# Minibinder mutations against an Activator of Hsp90 ATPase homologue domain

The target is an Activator of Hsp90 ATPase homologue 1/2-like C-terminal domain-containing protein: MSEKEKITIEATVNVNVKKVWEYWTEPECIKRWNTASEDWHTTIAENDLRVGGKFLSRMEAKDGSFGFDFGGVYDEVELHKLISYTLGDERKVRIIFEENGNKTEITEIFEAESENSVELQKNGWQSILDNFKKYSEEAAK

The starting design is an 85-residue minibinder: QTLNLEGTKITEEELDEMERDPEVGIRMLAKVARSKAERLAEEGDIKKANFNKALFSRAAGDLRRLLYNNPSKLIGKIREVMRRQ

Computed backbone of the complex, before any changes:
Amino acid sequence: MSEKEKITIEATVNVNVKKVWEYWTEPECIKRWNTASEDWHTTIAENDLRVGGKFLSRMEAKDGSFGFDFGGVYDEVELHKLISYTLGDERKVRIIFEENGNKTEITEIFEAESENSVELQKNGWQSILDNFKKYSEEAAK
Amino acid sequence: QTLNLEGTKITEEELDEMERDPEVGIRMLAKVARSKAERLAEEGDIKKANFNKALFSRAAGDLRRLLYNNPSKLIGKIREVMRRQ
Repeated sequence: MSEKEKITIEATVNVNVKKVWEYWTEPECIKRWNTASEDWHTTIAENDLRVGGKFLSRMEAKDGSFGFDFGGVYDEVELHKLISYTLGDERKVRIIFEENGNKTEITEIFEAESENSVELQKNGWQSILDNFKKYSEEAAK
Repeated sequence: QTLNLEGTKITEEELDEMERDPEVGIRMLAKVARSKAERLAEEGDIKKANFNKALFSRAAGDLRRLLYNNPSKLIGKIREVMRRQ
């Protein structure tokens, strides 16, 4: 079994951890931040947030040309602190939430897939995390 | 289904190969996603380019599973899109 490379991304969200957790985990919130482009929308978001539970986001191009699913099974759930899950190809993802006064420090660590460079994957996943930060800070006003 | 295929050209022979061999399918979809991101970046649309970089990386497991379990469903949809272009 080969060891997979891990990629770390980070964000500082100027929102307290209780609200950050809500925005990260509530399906209606997920639908809003889990699309970084006006050409796409999330049409289904399901989230059974418990160990062994499943999540699914269905993202579709607004012109109807194509779409995809992003889903996994939760391995760890610690309220306001930690979520980890396993994707369909066994890649693992771990998200750490650290309270810092009225702010939340998010660290996301994911295993790389083999078709793209580490840099390409990091940039892509970071852009979605940045979109979450933007969504959260606007929603909390 | 995982990618915006607008402006992408995949031949019928390539589609047949993708349907026959799931790993060829995965490599081709990764290539399409990279090419789309590159074009968007060249056009100055950095936000869309970055989102396209994430699409394949996040969906690769589900795509691989679909290509192995029901390749005709995915490849058939791609074939429809290609024929409309």

The target site combines strand residues W40, M59, F68 and F70, a helical surface running from L120 to K134, and loops carrying D39, F66 and E115. Binder helix 3 makes most of the starting contacts, with others from strand 1 and helices 2 and 4. All structures and outcomes here are computational predictions, not measurements.

## N52Y

Binder N52, in helix 3, has no stable contact with the target. With tyrosine there, the modelled interface improves greatly, and this candidate becomes the current lead. Y52 hydrogen-bonds to target D39 and W40 and rests against W40. The longer side chain probably spans a gap that asparagine cannot, offering both a ring and a hydroxyl.

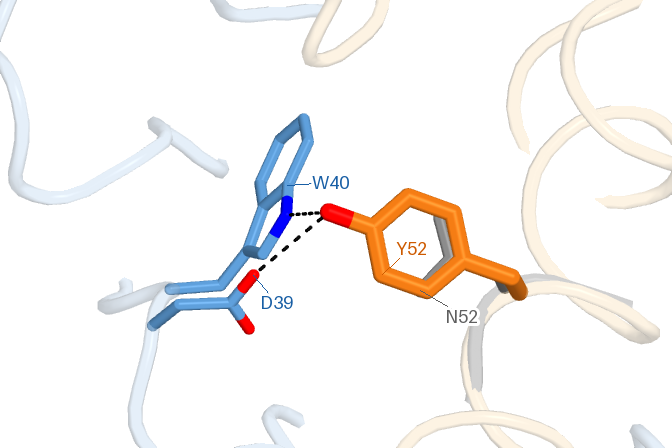
N52Y beside target D39 and W40, with the old side chain gray, the new one orange and target residues blue. Each close-up shows one of several predicted models, with close polar atoms joined by dashes; the text goes by what most predictions agree on, which may be fewer bonds.

## A33F

Binder A33, in helix 2, also lacks a consistent target partner. Phenylalanine leaves the modelled interface about the same, and the lead stands. F33 reaches target F66, but that contact appears insufficient by itself.

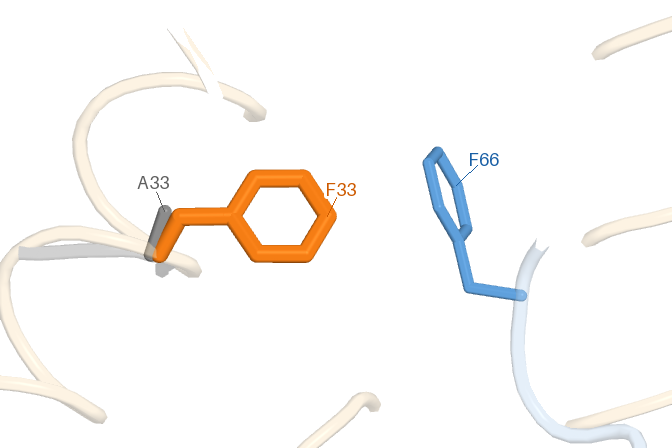
A33F beside target F66.

## E6F/A33F

This candidate pairs A33F with a mutation at binder loop residue E6; neither original side chain steadily touches the target. The modelled interface improves, and both mutations join N52Y in the current lead. F6 lies against target W40 and F66, while binder F33 and L29 also meet F66. Since A33F alone is neutral, the gain likely depends on F6, either independently or as part of an aromatic cluster with F33.

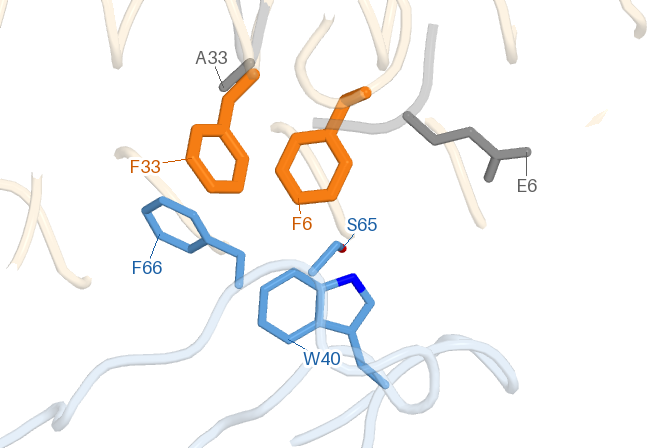
E6F/A33F with target W40, S65 and F66.

## L40Y

Binder L40, in helix 2, makes no lasting target contact. The modelled interface deteriorates with tyrosine, so leucine stays. Y40 hydrogen-bonds to target D39, but binder F51 loses contact with target T35 and I128, and binder R58 loses its backbone hydrogen bond to target R91. The new bond may come at the cost of how helix 3 sits.

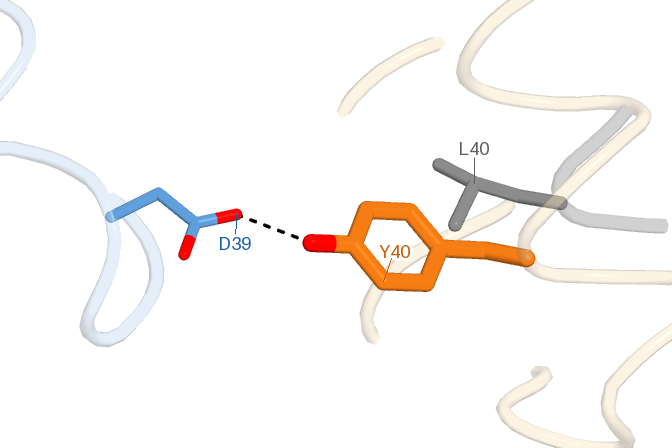
L40Y beside target D39.

## F51S

Binder F51, in helix 3, touches target T35, A36, S37, W40, M59 and I128. With serine, the modelled interface is essentially unchanged, and the lead keeps F51. S51 contacts target A36 and hydrogen-bonds to its backbone. That bond, with new polar contacts elsewhere, may offset the lost packing.

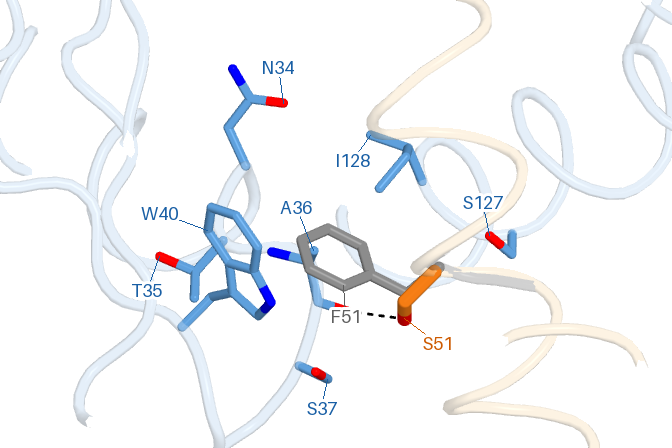
F51S with target N34 to S37, W40, S127 and I128.

## V81N

In the current lead, helix 4 residue V81 rests against target S65. Asparagine makes little difference to the modelled interface and is not kept. N81 preserves the contact and adds a hydrogen bond to the S65 backbone, perhaps only repaying the cost of taking an amide out of water.

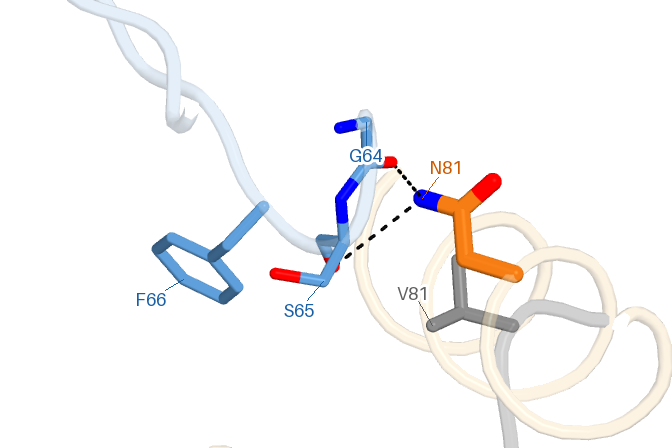
V81N beside target G64, S65 and F66.

## A54F

Binder A54, in helix 3, sits against target G124 and I128. The modelled interface holds level with phenylalanine, and alanine stays. F54 additionally reaches target W125, but the hydrogen bonds from binder Y52 to target D39 and from binder D62 to target G71 disappear. Fitting the ring seems to cost about what it gains.

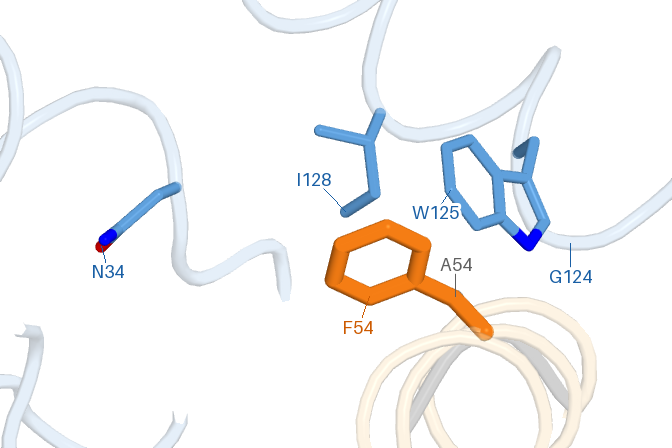
A54F with target N34, G124, W125 and I128.

## Y52P/K53L

In binder helix 3, Y52 hydrogen-bonds to target D39 and W40, and K53 touches target L120. When both are replaced, the modelled interface deteriorates, and the pair is dropped. L53 still meets L120, whereas P52 has no stable target contact. Losing the tyrosine and placing proline in a helix are plausible causes, although neither mutation is tested alone.

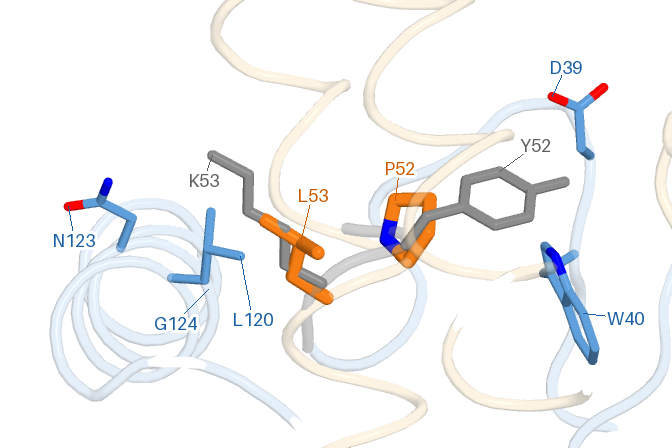
Y52P/K53L with target D39, W40, L120, N123 and G124.

## K53N

Here only binder K53, the neighbour of target L120, changes. The modelled interface is much as before, so the lead retains lysine. N53 also touches L120, suggesting that this contact needs neither a long side chain nor a positive charge.

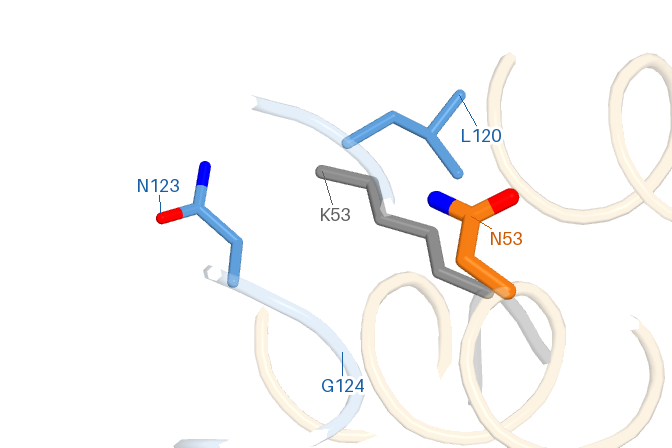
K53N beside target L120, N123 and G124.

## K47T

Binder K47, in helix 3, places its positive charge near that of target K134. Threonine brings no clear change in the modelled interface and is not adopted. T47 removes the like-charge pairing and only grazes target A36. Any repulsion between the flexible lysines is probably mild.

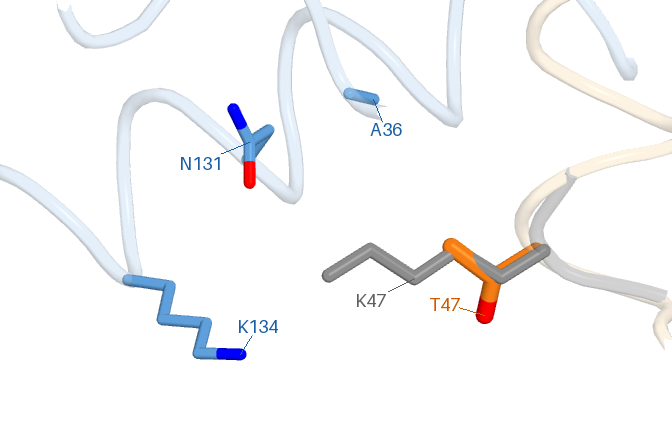
K47T with target A36, N131 and K134.

## I78L

Binder I78, in helix 4, lies against target F66. With leucine, the modelled interface improves, and I78L enters the current lead. L78 keeps the F66 contact, while binder L5 gains contact with target S65 and binder F6 with target A61. Leucine's different branching may let the hydrophobic cluster settle more closely, even though binder E23 now approaches the like-charged target E115.

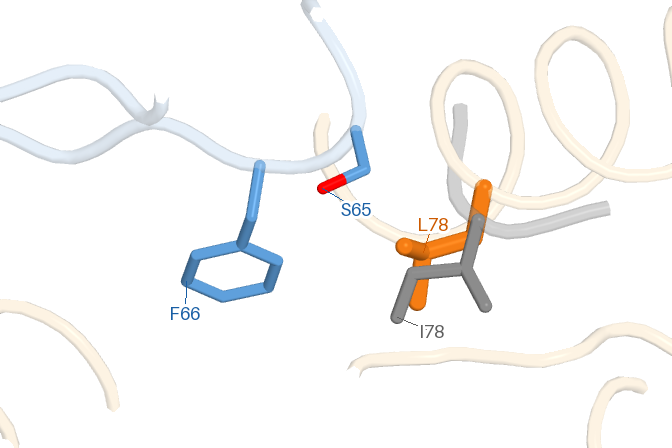
I78L beside target S65 and F66.

## R84N

Binder R84, in helix 4, has no persistent target contact. The modelled interface stays about level with asparagine, leaving the lead as it is. N84 finds no partner either, consistent with a position outside the interface.

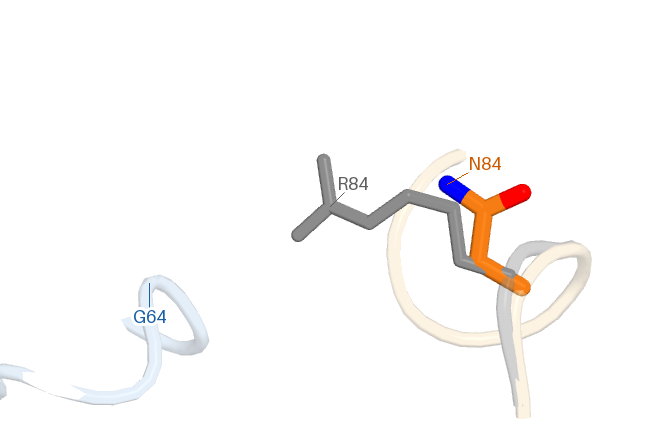
R84N with target G64.

## R65K

Binder R65, in helix 3, touches target G88. Lysine neither improves nor worsens the modelled interface appreciably, and arginine remains. K65 preserves both charge and contact, which likely explains the tolerance.

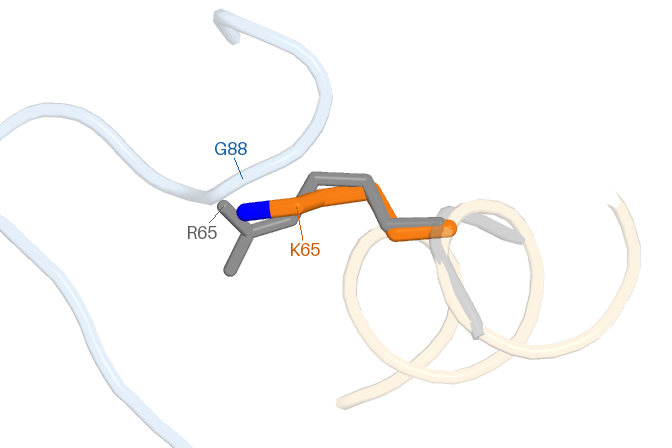
R65K beside target G88.

## R58Y/D62P

In binder helix 3, R58 lies along target F70, W125 and I128 and makes a backbone hydrogen bond to R91. Binder D62 touches target D69 and F70 and bonds to the G71 backbone. The modelled interface comes out roughly equal, and neither mutation is kept. Y58 extends the packing to target M59 and F68, and P62 meets target F68 and D69, but both hydrogen bonds go. Added packing may balance those losses.

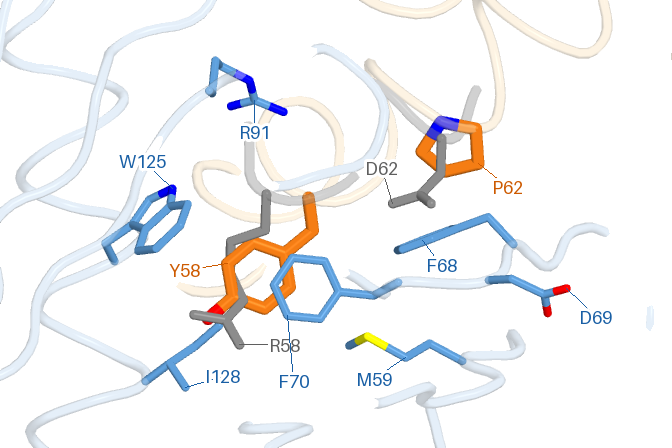
R58Y/D62P with target M59, F68, D69, F70, R91, W125 and I128.

## L55Y/G61Y

Also in binder helix 3, L55 contacts target W40 and F68, and the G61 backbone hydrogen-bonds to target D89. Tyrosines at both positions leave the modelled interface comparable to the current lead, which stands. Y55 keeps leucine's partners and bonds to target S37, while Y61 trades the backbone bond for packing against target G88 and D89. Binder F51 loses target W40 and M59, so the added bulk may simply redistribute contact.

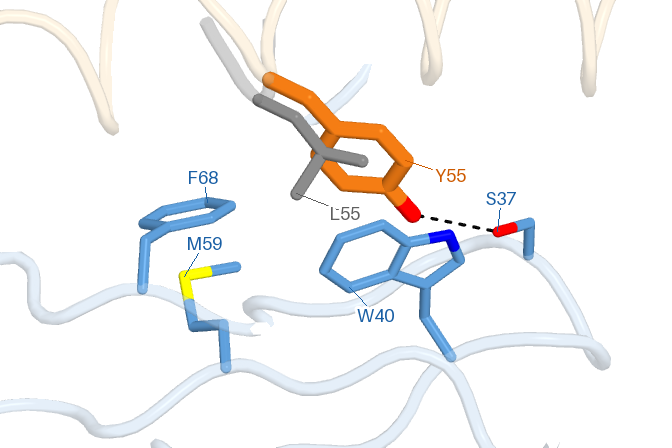
L55Y with target S37, W40, M59 and F68.

## N50Q/S57N

Binder N50, in helix 3, touches target N123. Further along, S57 hydrogen-bonds to target Q121 and W125 and, through its backbone, to R91. The modelled interface deteriorates sharply, and the candidate is set aside. Q50 adds contact with target S127. N57 keeps the R91 and W125 bonds and presses against target E113 and Q121, but no longer bonds to Q121. Asparagine may be too large for serine's niche, though the effects of the two mutations cannot be separated.

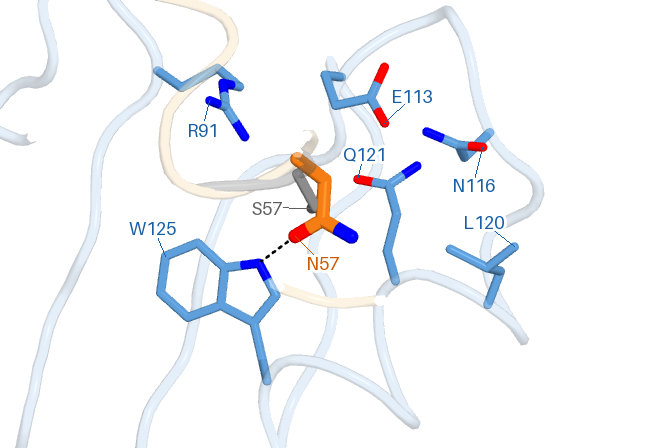
S57N with target R91, E113, N116, L120, Q121 and W125.

## E6F/A33F/N52Y/I78L

The best design of the series, with a modelled interface greatly improved over the start and predicted with confidence, is: QTLNLFGTKITEEELDEMERDPEVGIRMLAKVFRSKAERLAEEGDIKKANFYKALFSRAAGDLRRLLYNNPSKLIGKLREVMRRQ

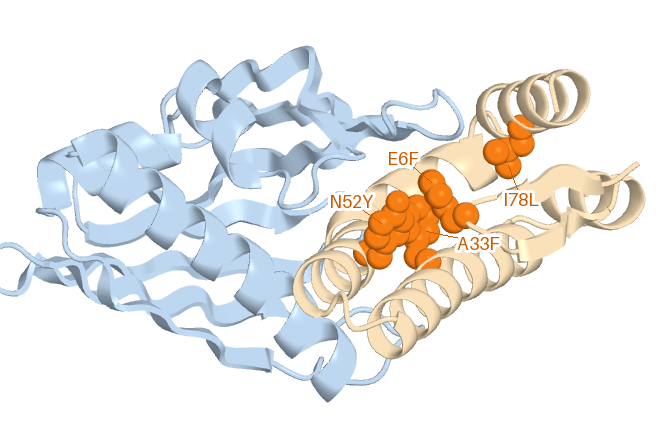
The final complex, with the target pale blue, the binder pale orange and the E6F/A33F/N52Y/I78L side chains as orange spheres.

## What this target wants from a binder

The predictions favor a helix laid across the target's aromatic surface, with tyrosine at binder position 52 to engage target D39 and W40. Binder L55 and R58 supply nonpolar contact along target W40, F68, F70 and W125, while the small, polar S57 bonds to target Q121 and W125. Around target F66, the models favor a hydrophobic cluster: phenylalanine at binder position 6, accompanied by F33, and leucine over isoleucine at 78.

Binder positions 47, 51, 53, 54, 65, 81 and 84 each tolerate a substitution without predicted gain, so an extra hydrogen bond or a larger ring is not enough in itself. The predictions argue against tyrosine at 40, the Y52P/K53L pair and especially N50Q/S57N, each of which gives up existing contacts between helix 3 and the target.